# Side-chain swaps in a minibinder against a Peribacillus simplex SET domain protein

The target was a SET domain-containing protein from Peribacillus simplex.

Target sequence: MIHPDTEIRFVNEKIGVGIFATKMIPKGTIIWALDDLDIILEEDEIESLDIVRREIVYKYAYLNDDDRYVLCWDHARYMNHSFSPNVVSTVYEIEFASRDILPGEQITCDYASLGIDEPFECEPEEGTSSTVVMPDDYLHRYKEWDQLAREIQTIESSRPAAASSDSTGVRRQGKRDCRGTCRAGFLYYAL

Starting minibinder: MSDADDRFDARDDYNEWLIAHLDRRLGEILDDDDPDEEEEPMADFFRDIVDDYSERQDERRRRRR

In silico complex, binder last:
Amino acid sequence: MIHPDTEIRFVNEKIGVGIFATKMIPKGTIIWALDDLDIILEEDEIESLDIVRREIVYKYAYLNDDDRYVLCWDHARYMNHSFSPNVVSTVYEIEFASRDILPGEQITCDYASLGIDEPFECEPEEGTSSTVVMPDDYLHRYKEWDQLAREIQTIESSRPAAASSDSTGVRRQGKRDCRGTCRAGFLYYAL
Amino acid sequence: MSDADDRFDARDDYNEWLIAHLDRRLGEILDDDDPDEEEEPMADFFRDIVDDYSERQDERRRRRR
Repeated sequence: MIHPDTEIRFVNEKIGVGIFATKMIPKGTIIWALDDLDIILEEDEIESLDIVRREIVYKYAYLNDDDRYVLCWDHARYMNHSFSPNVVSTVYEIEFASRDILPGEQITCDYASLGIDEPFECEPEEGTSSTVVMPDDYLHRYKEWDQLAREIQTIESSRPAAASSDSTGVRRQGKRDCRGTCRAGFLYYAL
Repeated sequence: MSDADDRFDARDDYNEWLIAHLDRRLGEILDDDDPDEEEEPMADFFRDIVDDYSERQDERRRRRR
């Protein structure tokens, strides 16, 4: 389920709709988490659908690390790609704000981190010459995503609560040893 | 103005759902009959998030009382 301080807005005719923050969302906030209303489909289930619904599923679903397609039930399905995103995705099927997101900002993720199986052509973006997301981009991008996820875990583990009962600053290492796996999906940005 | 109006904040309802959902995910990890090195860090990750969000929600409830 997506964070409630978000809404759909029109971006442009090429992109269509996107997700925008309605209030400030601090770095480390959970933007989206997989829930039991989301639809998880095997490829053979998708291929057995009528052409209309099959095309909708392939358009909006992402491929998870179990090689199953996940179709978000809410407007999270309209999250657009950016090469400089404000969301980091994890193998735990939880997405975090990777920086503070201001009201009116578009909420974006890097599609290279979502397990794509075909090249994805993007609109031109300032600050990069890249215009295509490649299925194997994770092979040289995963360290960057792991660093972001580690920064978020450090924030959560070391954040002083106003009424914290435990101020010892216990630091826990998340599942960050995702390196060296050639599996499609999200292992390389695990905590 | 009534403190009751703050109780219907959609963000509070979302946070309560999220805490319960993450706690269910943690319970699934801990019920695995074949725990390994990768499951202990994953359980710690979910536990830390559940604890943090629970404390934030309790603080919000105290401010409204």

All structures and outcomes described here are a model's predictions, unverified by measurement.

## L22I/F45Y/F46L/E55L

With L22I/F45Y/F46L/E55L, predicted binding held steady against the starting design, which stayed the reference, the design to beat.

On the binder's second helix, residue 22 moved from target I94 to I30. On its third helix, Y45 hydrogen-bonded to the target's G28 backbone and traded Y92 for I152, while L46 added F96 to its Y92 and I94 contacts. Residue 55 had no lasting partner in either form. The binder also shifted, pulling its I49 off target F96 and its Y53 off target I30, so gains and losses may have cancelled.

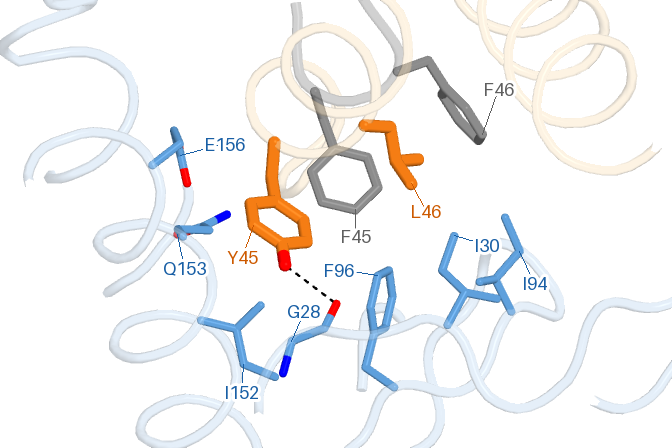
Binder swaps F45Y/F46L near target G28, I94, F96 and Q153, with old side chains gray, new ones orange and target residues blue. The close-ups each come from a single predicted structure, whose polar contacts are dashed; the text counts only contacts that most of the models share.

## Y14F/I49L

Y14F/I49L on the binder raised predicted binding above the reference. This mutant became the new reference.

Binder Y14, on the second helix, had rested against the target's first four residues, M1, I2, H3 and P4, and hydrogen-bonded to the I30 backbone. Phenylalanine kept the packing without that bond. On the third helix, L49 met target F96 as isoleucine had, and a shift in pose brought binder A10 against target P4. The hydrogen bond was evidently dispensable, and leucine generally suits a helix better than isoleucine, but neither swap was tested alone.

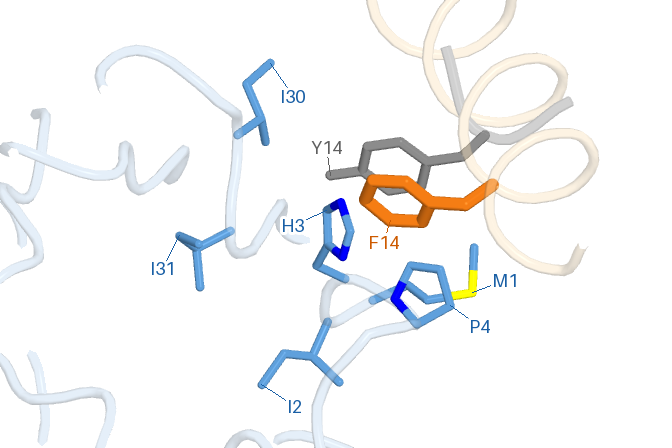
Binder Y14F beside target M1, I2, H3, P4, I30 and I31.

## Y53E

Y53E had no clear effect on modelled binding, and the reference was kept.

Binder Y53, on the third helix, had both leaned on target I30 and hydrogen-bonded to its backbone. Glutamate retained only the packing, and binder A10 slipped off target P4. That such a different side chain could stand in suggested that neither the ring nor its hydrogen bond contributed much.

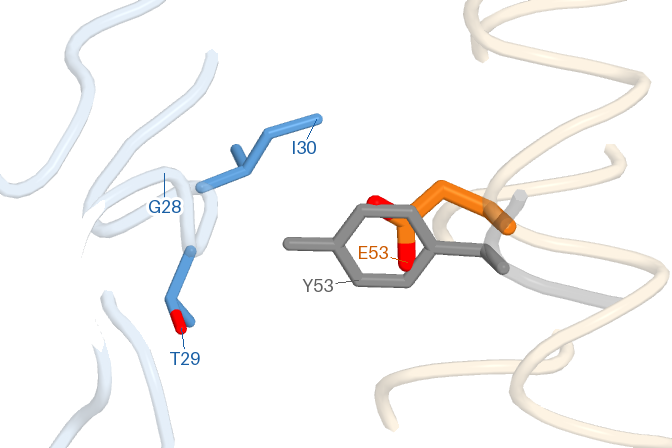
Binder Y53E beside target G28, T29 and I30.

## E38M/R56K

Next to the reference, the E38M/R56K mutant was predicted to bind equally well. Neither swap was kept.

Both positions lay on the binder's third helix. E38 had only grazed target K175, and methionine found no regular partner. R56 had formed a salt bridge with target E156, which lysine did not maintain despite having the same charge. That bridge appeared to be worth little, as is common for ion pairs exposed to water.

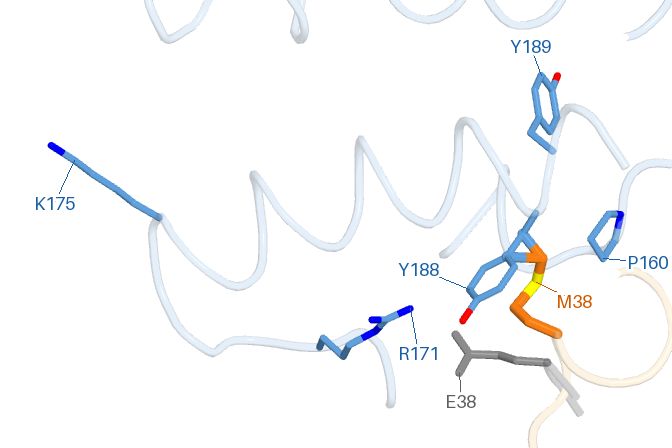
Binder E38M with target P160, R171, K175, Y188 and Y189.

## H21R/E38D

With H21R/E38D, computed binding stayed level, leaving the reference unchanged.

Arginine at position 21, on the binder's second helix, preserved histidine's hydrogen bond to the target's L34 backbone and added packing against that residue. The shorter D38 lost the faint contact with target K175. Elsewhere, binder W17 hydrogen-bonded to target D35 and binder R24 paired with target D36, while binder F45 left target Q153. The extra polar contacts brought no net benefit, perhaps because water already satisfied those groups.

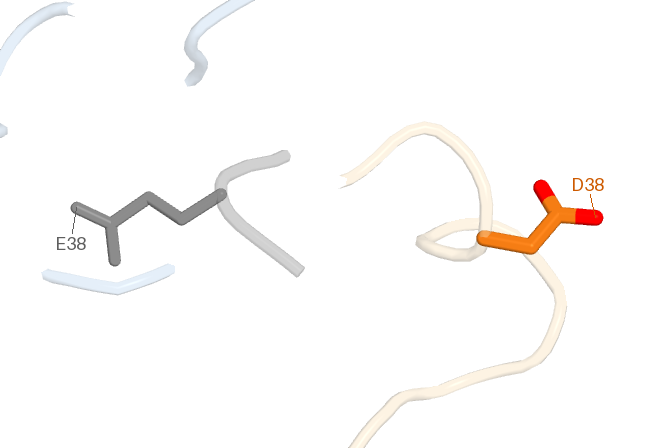
Binder E38D, with the old binder laid onto the new pose and no target residue near enough to draw.

## W17F

W17F on the binder improved predicted binding, and this mutant took over as the reference.

Phenylalanine met the same target residues from the second helix as tryptophan had: M1, A33 and D35. The differences lay elsewhere. As the pose adjusted, binder R11 settled against target P4, binder R25 reached target Y92, and binder F45 exchanged Y92 for E156. The gain belonged to this single swap, and a plausible reading was that the smaller ring filled the site while letting the helices sit more comfortably.

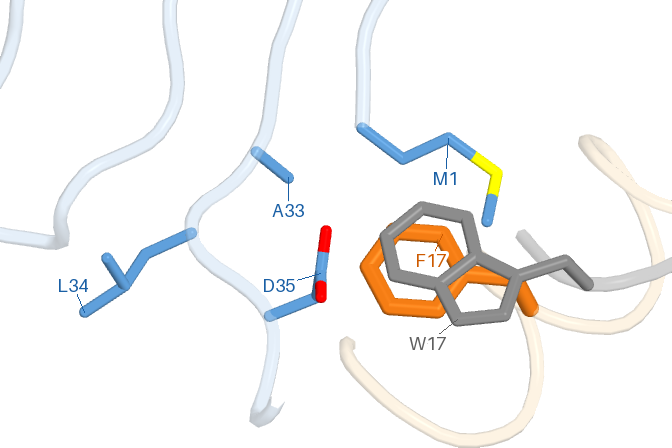
Binder W17F beside target M1, A33, L34 and D35.

## R11M/R25L/E38D/P41F

R11M/R25L/E38D/P41F was favorable in the model. All four swaps passed into the new reference.

The largest gain in contact came at position 41 on the binder's third helix. Proline had hardly reached target Q153, whereas phenylalanine lay against Q153, S167 and Y188. Nearby, D38 only brushed target R171 and R172.

On the second helix, R11 had touched target P4 and formed a salt bridge with D5, but had also sat near the positive K23. Methionine removed both charge interactions and covered H3 and P4. L25 gave up arginine's packing and backbone hydrogen bond at target Y92. Binder H21 also lost its bond to target L34, and binder L22 and F46 loosened from target I30 and I94, respectively. The new aromatic contact and the relief of repulsion could each have outweighed these losses, but their shares were not separated.

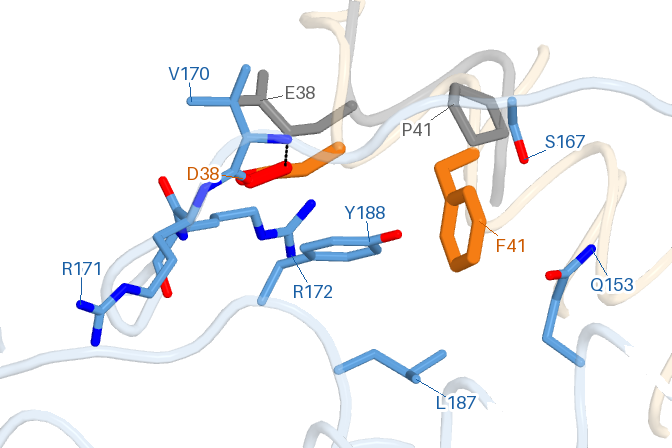
Binder P41F/E38D with target Q153, S167, R171, R172 and Y188.

## F14Q/D52E

Next to the reference, the F14Q/D52E mutant was predicted to bind far worse, and it was dropped.

Binder F14 had by now covered target M1 through P4 as well as I30; glutamine reached only M1 and P4. On the third helix, D52 had rested against target E156 and R159, forming a salt bridge with the arginine. Glutamate lost the packing and the bridge yet stayed near the negative E156. Either the thinner nonpolar contact or the uncompensated repulsion could have caused the decline.

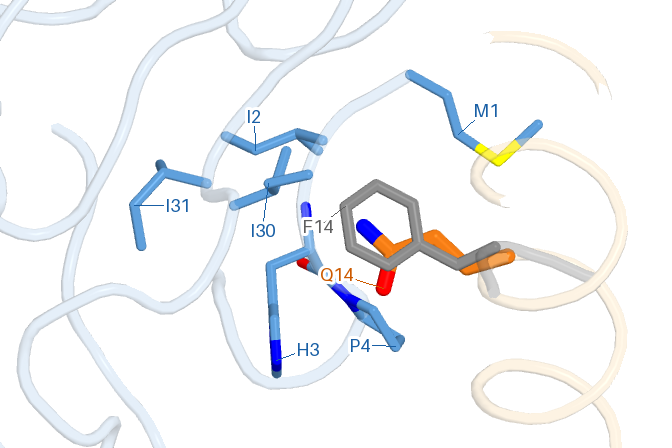
Binder F14Q beside target M1, I2, H3, P4, I30 and I31.

## F14W/F17S/L49S/E55G

With F14W/F17S/L49S/E55G, predicted binding deteriorated sharply, so the reference stood.

Binder W14 kept every partner of phenylalanine and added target I31. The serines covered much less: S17 retained M1 but lost A33 and D35, and S49 left F96 and E156 for a glancing contact with I30. G55 lost a marginal contact with target R159 and put a flexible residue into a helix. Binder A10, M11 and F45 also shed contacts. Lost nonpolar bulk and weaker helices were likely causes, so the result said little about tryptophan itself.

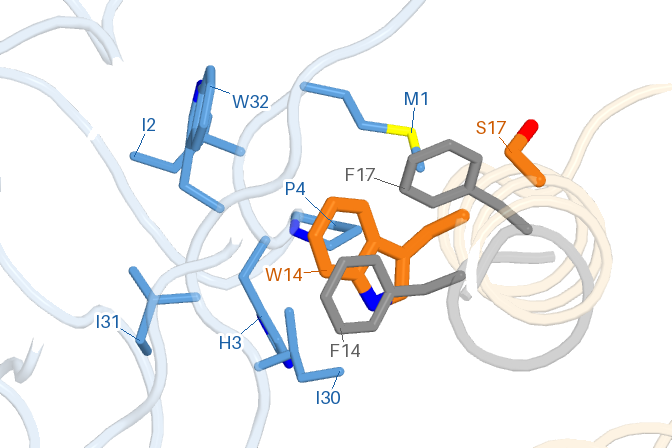
Binder F14W/F17S with target M1 through P4, I30, I31 and W32.

## F14R

F14R on the binder lowered predicted binding relative to the reference and was not kept.

Arginine hydrogen-bonded to the backbone of target I2, I30 and I31, but no longer packed against P4 or I30. Its binder neighbors suffered too, with A10 leaving target P4, M11 leaving H3 and F17 leaving A33. New contacts from the third helix did not make up the difference. This isolated swap suggested that the site valued a flat nonpolar ring above hydrogen bonds from a charged group that is costly to pull out of water.

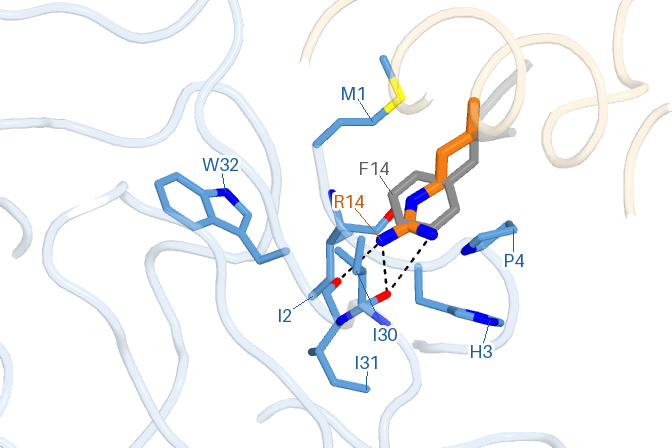
Binder F14R with target M1 through P4, I30, I31 and W32.

## F14Y/L22F/D36T/D38T

F14Y/L22F/D36T/D38T was unfavorable in the model, and the reference remained in place.

Binder Y14 hydrogen-bonded to the target's I30 and I31 backbone but stopped packing on I30. F22 turned light contacts with target I30 and I94 into firmer ones. In the binder's loop, residue 36 drifted from target R172 toward K175 and D177, while T38 left R171 and R172 for F186. The added contacts did not explain the decline. Burying a hydroxyl at 14 or removing two acids near target arginines may have cost more than they gained.

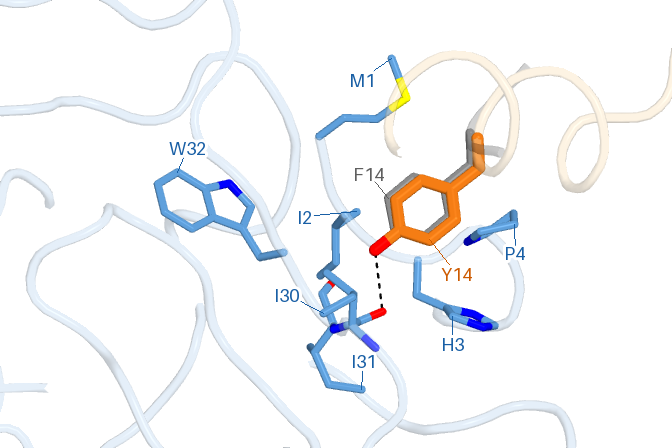
Binder F14Y with target M1 through P4, I30, I31 and W32.

## F14D/D48R

Next to the reference, the F14D/D48R mutant was expected to bind far worse, and it was set aside.

The model could not place this binder reliably, so no new contacts could be read. Aspartate replaced the ring that had covered the target's N-terminal residues and I30 with a short, charged group, a likely liability. Binder D48, on the third helix, had rested against target E156. Arginine might have complemented that acid, but its own effect could not be distinguished.

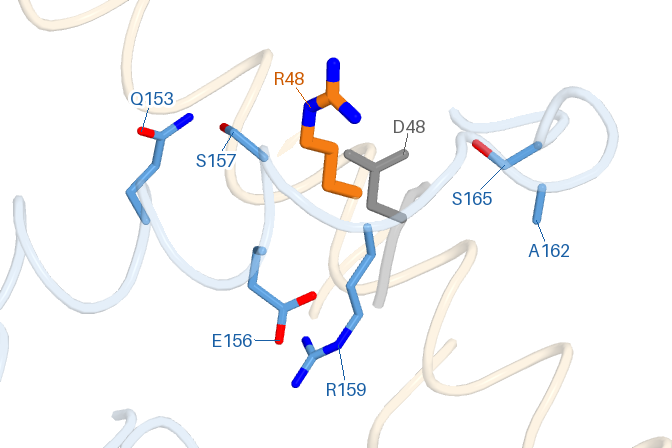
Binder D48R with target Q153, E156, S157 and R159.

## H21R

With H21R alone, predicted binding held steady, and the reference did not change.

Binder H21 had only skimmed target A33, L34 and I94. The longer arginine lay against L34, and a shift brought binder M42 to target F186. As when this swap accompanied E38D, more contact with L34 brought no clear gain, suggesting a tolerant position.

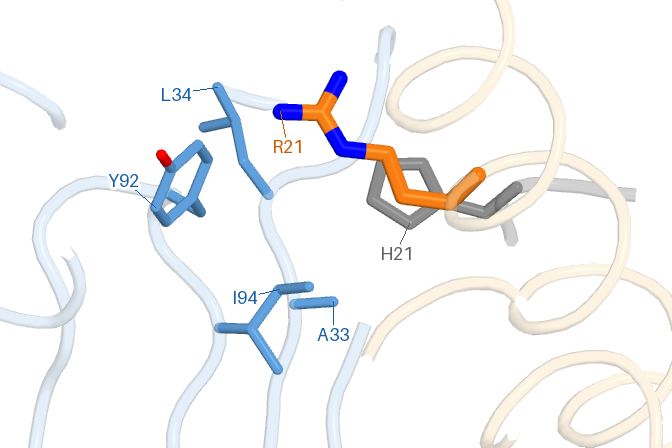
Binder H21R beside target A33, L34, Y92 and I94.

## D38V

D38V on the binder sent predicted binding far below the reference, and it was discarded.

No trustworthy pose emerged. D38 had made only slight contact with target R171 and R172, too little to explain so large a loss. Charge alone was an incomplete answer, since methionine had been tolerated here in an earlier design. Valine branches close to the backbone, like the threonine in another mutant that fared worse, and may have disturbed the start of the third helix.

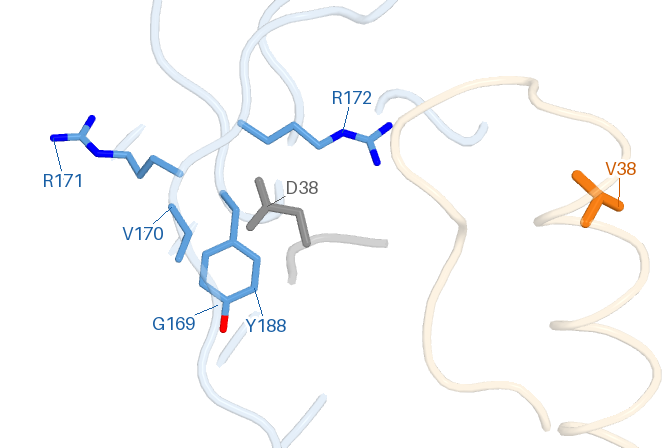
Binder D38V, laid onto the earlier design's pose, near target V170, R171, R172 and Y188.

## M11K/D52Q

M11K/D52Q was strongly unfavorable in the model, so the reference was retained.

Binder K11 lost target H3 and recreated the former arginine's situation, touching P4 and pairing with D5 while close to K23. Binder Q52 replaced the salt bridge to target R159 with hydrogen bonds to R159 and E156, removing the repulsion from the latter. Binder H21 also regained its bond to target L34. The returning positive charge at 11, the lost ion pair at 52, or both could have outweighed those bonds.

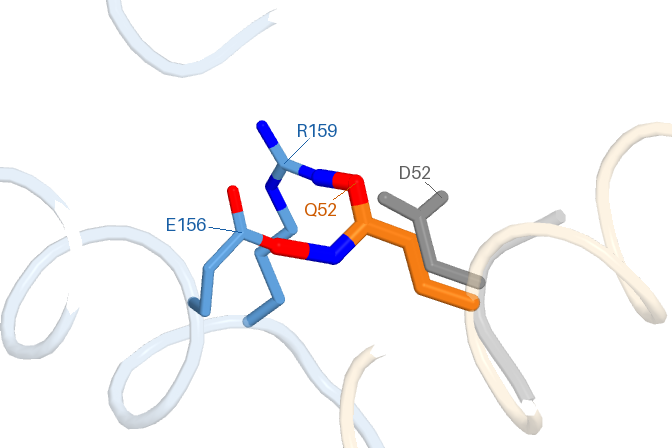
Binder D52Q beside target E156 and R159.

## F17L/E39L/F46Y/D52E

Next to the reference, the F17L/E39L/F46Y/D52E mutant was predicted to bind much more weakly. None of its swaps was kept.

Binder L17, like serine before it, held only target M1 and lost A33 and D35. Residue 39 had no consistent partner either way, and Y46 met target Y92 as phenylalanine had. E52 disengaged from both target E156 and R159. Binder H21 and F45 picked up contacts, but F45 left target E156 and F14 left target I30. Positions 17 and 52 were the likeliest sources of the loss, though neither was isolated.

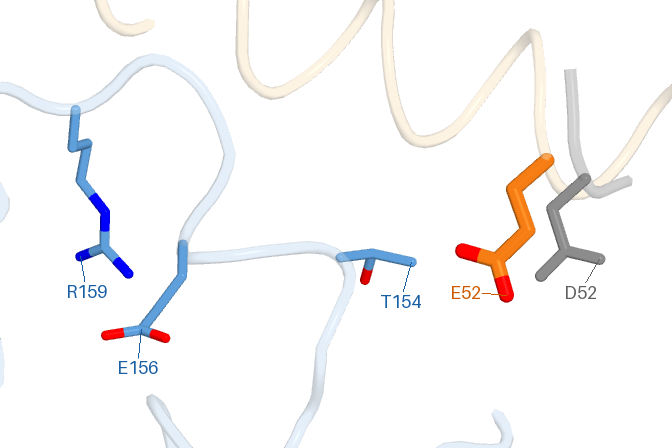
Binder D52E near target T154, E156 and R159.

## L49R

With L49R, predicted binding deteriorated, and the reference stayed.

Binder L49 had lain against target F96 and E156. Arginine abandoned F96 for hydrogen bonds to the target's G28 backbone and Q153, plus a salt bridge with E156. In the shifted pose, binder L25 and I29 reached target Y92 and L22 reached I30, but F14 lost I30 and F45 lost E156. As at position 14, several polar bonds apparently could not replace well-placed nonpolar packing.

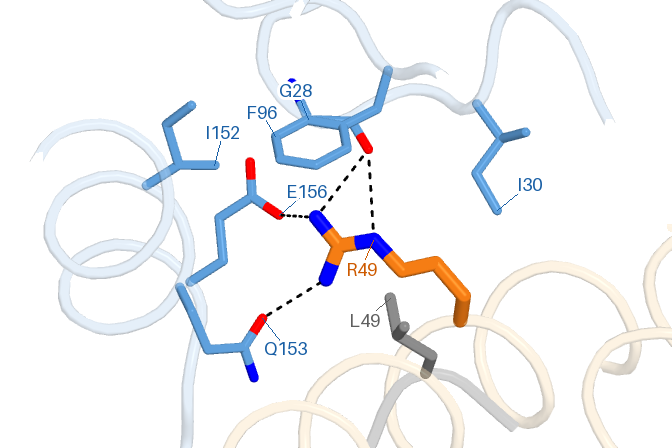
Binder L49R with target G28, I30, F96, Q153 and E156.

## What this target wants from a binder

The best design carried R11M/Y14F/W17F/R25L/E38D/P41F/I49L. It was predicted to bind far better than the start, with a confidently modelled interface.

Final sequence: MSDADDRFDAMDDFNEFLIAHLDRLLGEILDDDDPDEDEEFMADFFRDLVDDYSERQDERRRRRR

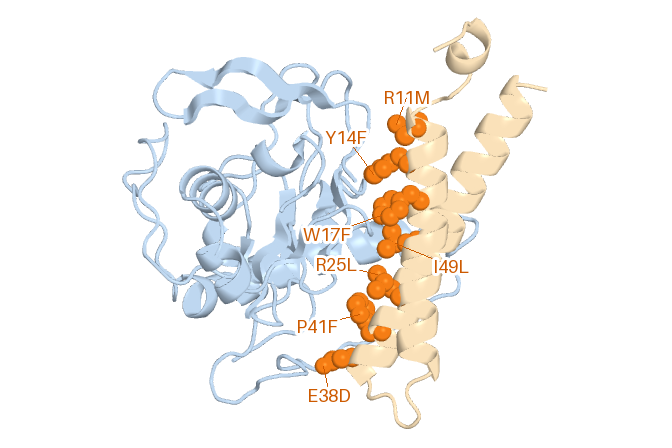
The final complex, with the target pale blue, the binder pale orange and side chains that differ from the start as orange spheres.

The predictions favored two largely nonpolar binder surfaces. On the second helix, A10, M11, F14, F17 and L18 covered the target's N-terminal residues, I30, A33 and D35. Phenylalanine was the preferred residue at 14 and 17, with direct evidence against arginine at 14 and tryptophan at 17. Uncharged methionine at 11 had support only from combined swaps.

On the third helix, the favored designs placed F41 against target Q153, S167 and Y188, M42 and F46 against Y92, and F45 and L49 against F96. Position 49 appeared to need a nonpolar side chain. Binder D52, paired with target R159, looked worth preserving: every mutant that replaced it fell sharply, although each carried other swaps. Binder positions 21 and 53 tolerated the changes tried.

The predictions argued against valine at 38, against small or polar replacements for the rings at 14 and 17, and above all against trading nonpolar packing for extra hydrogen bonds or salt bridges.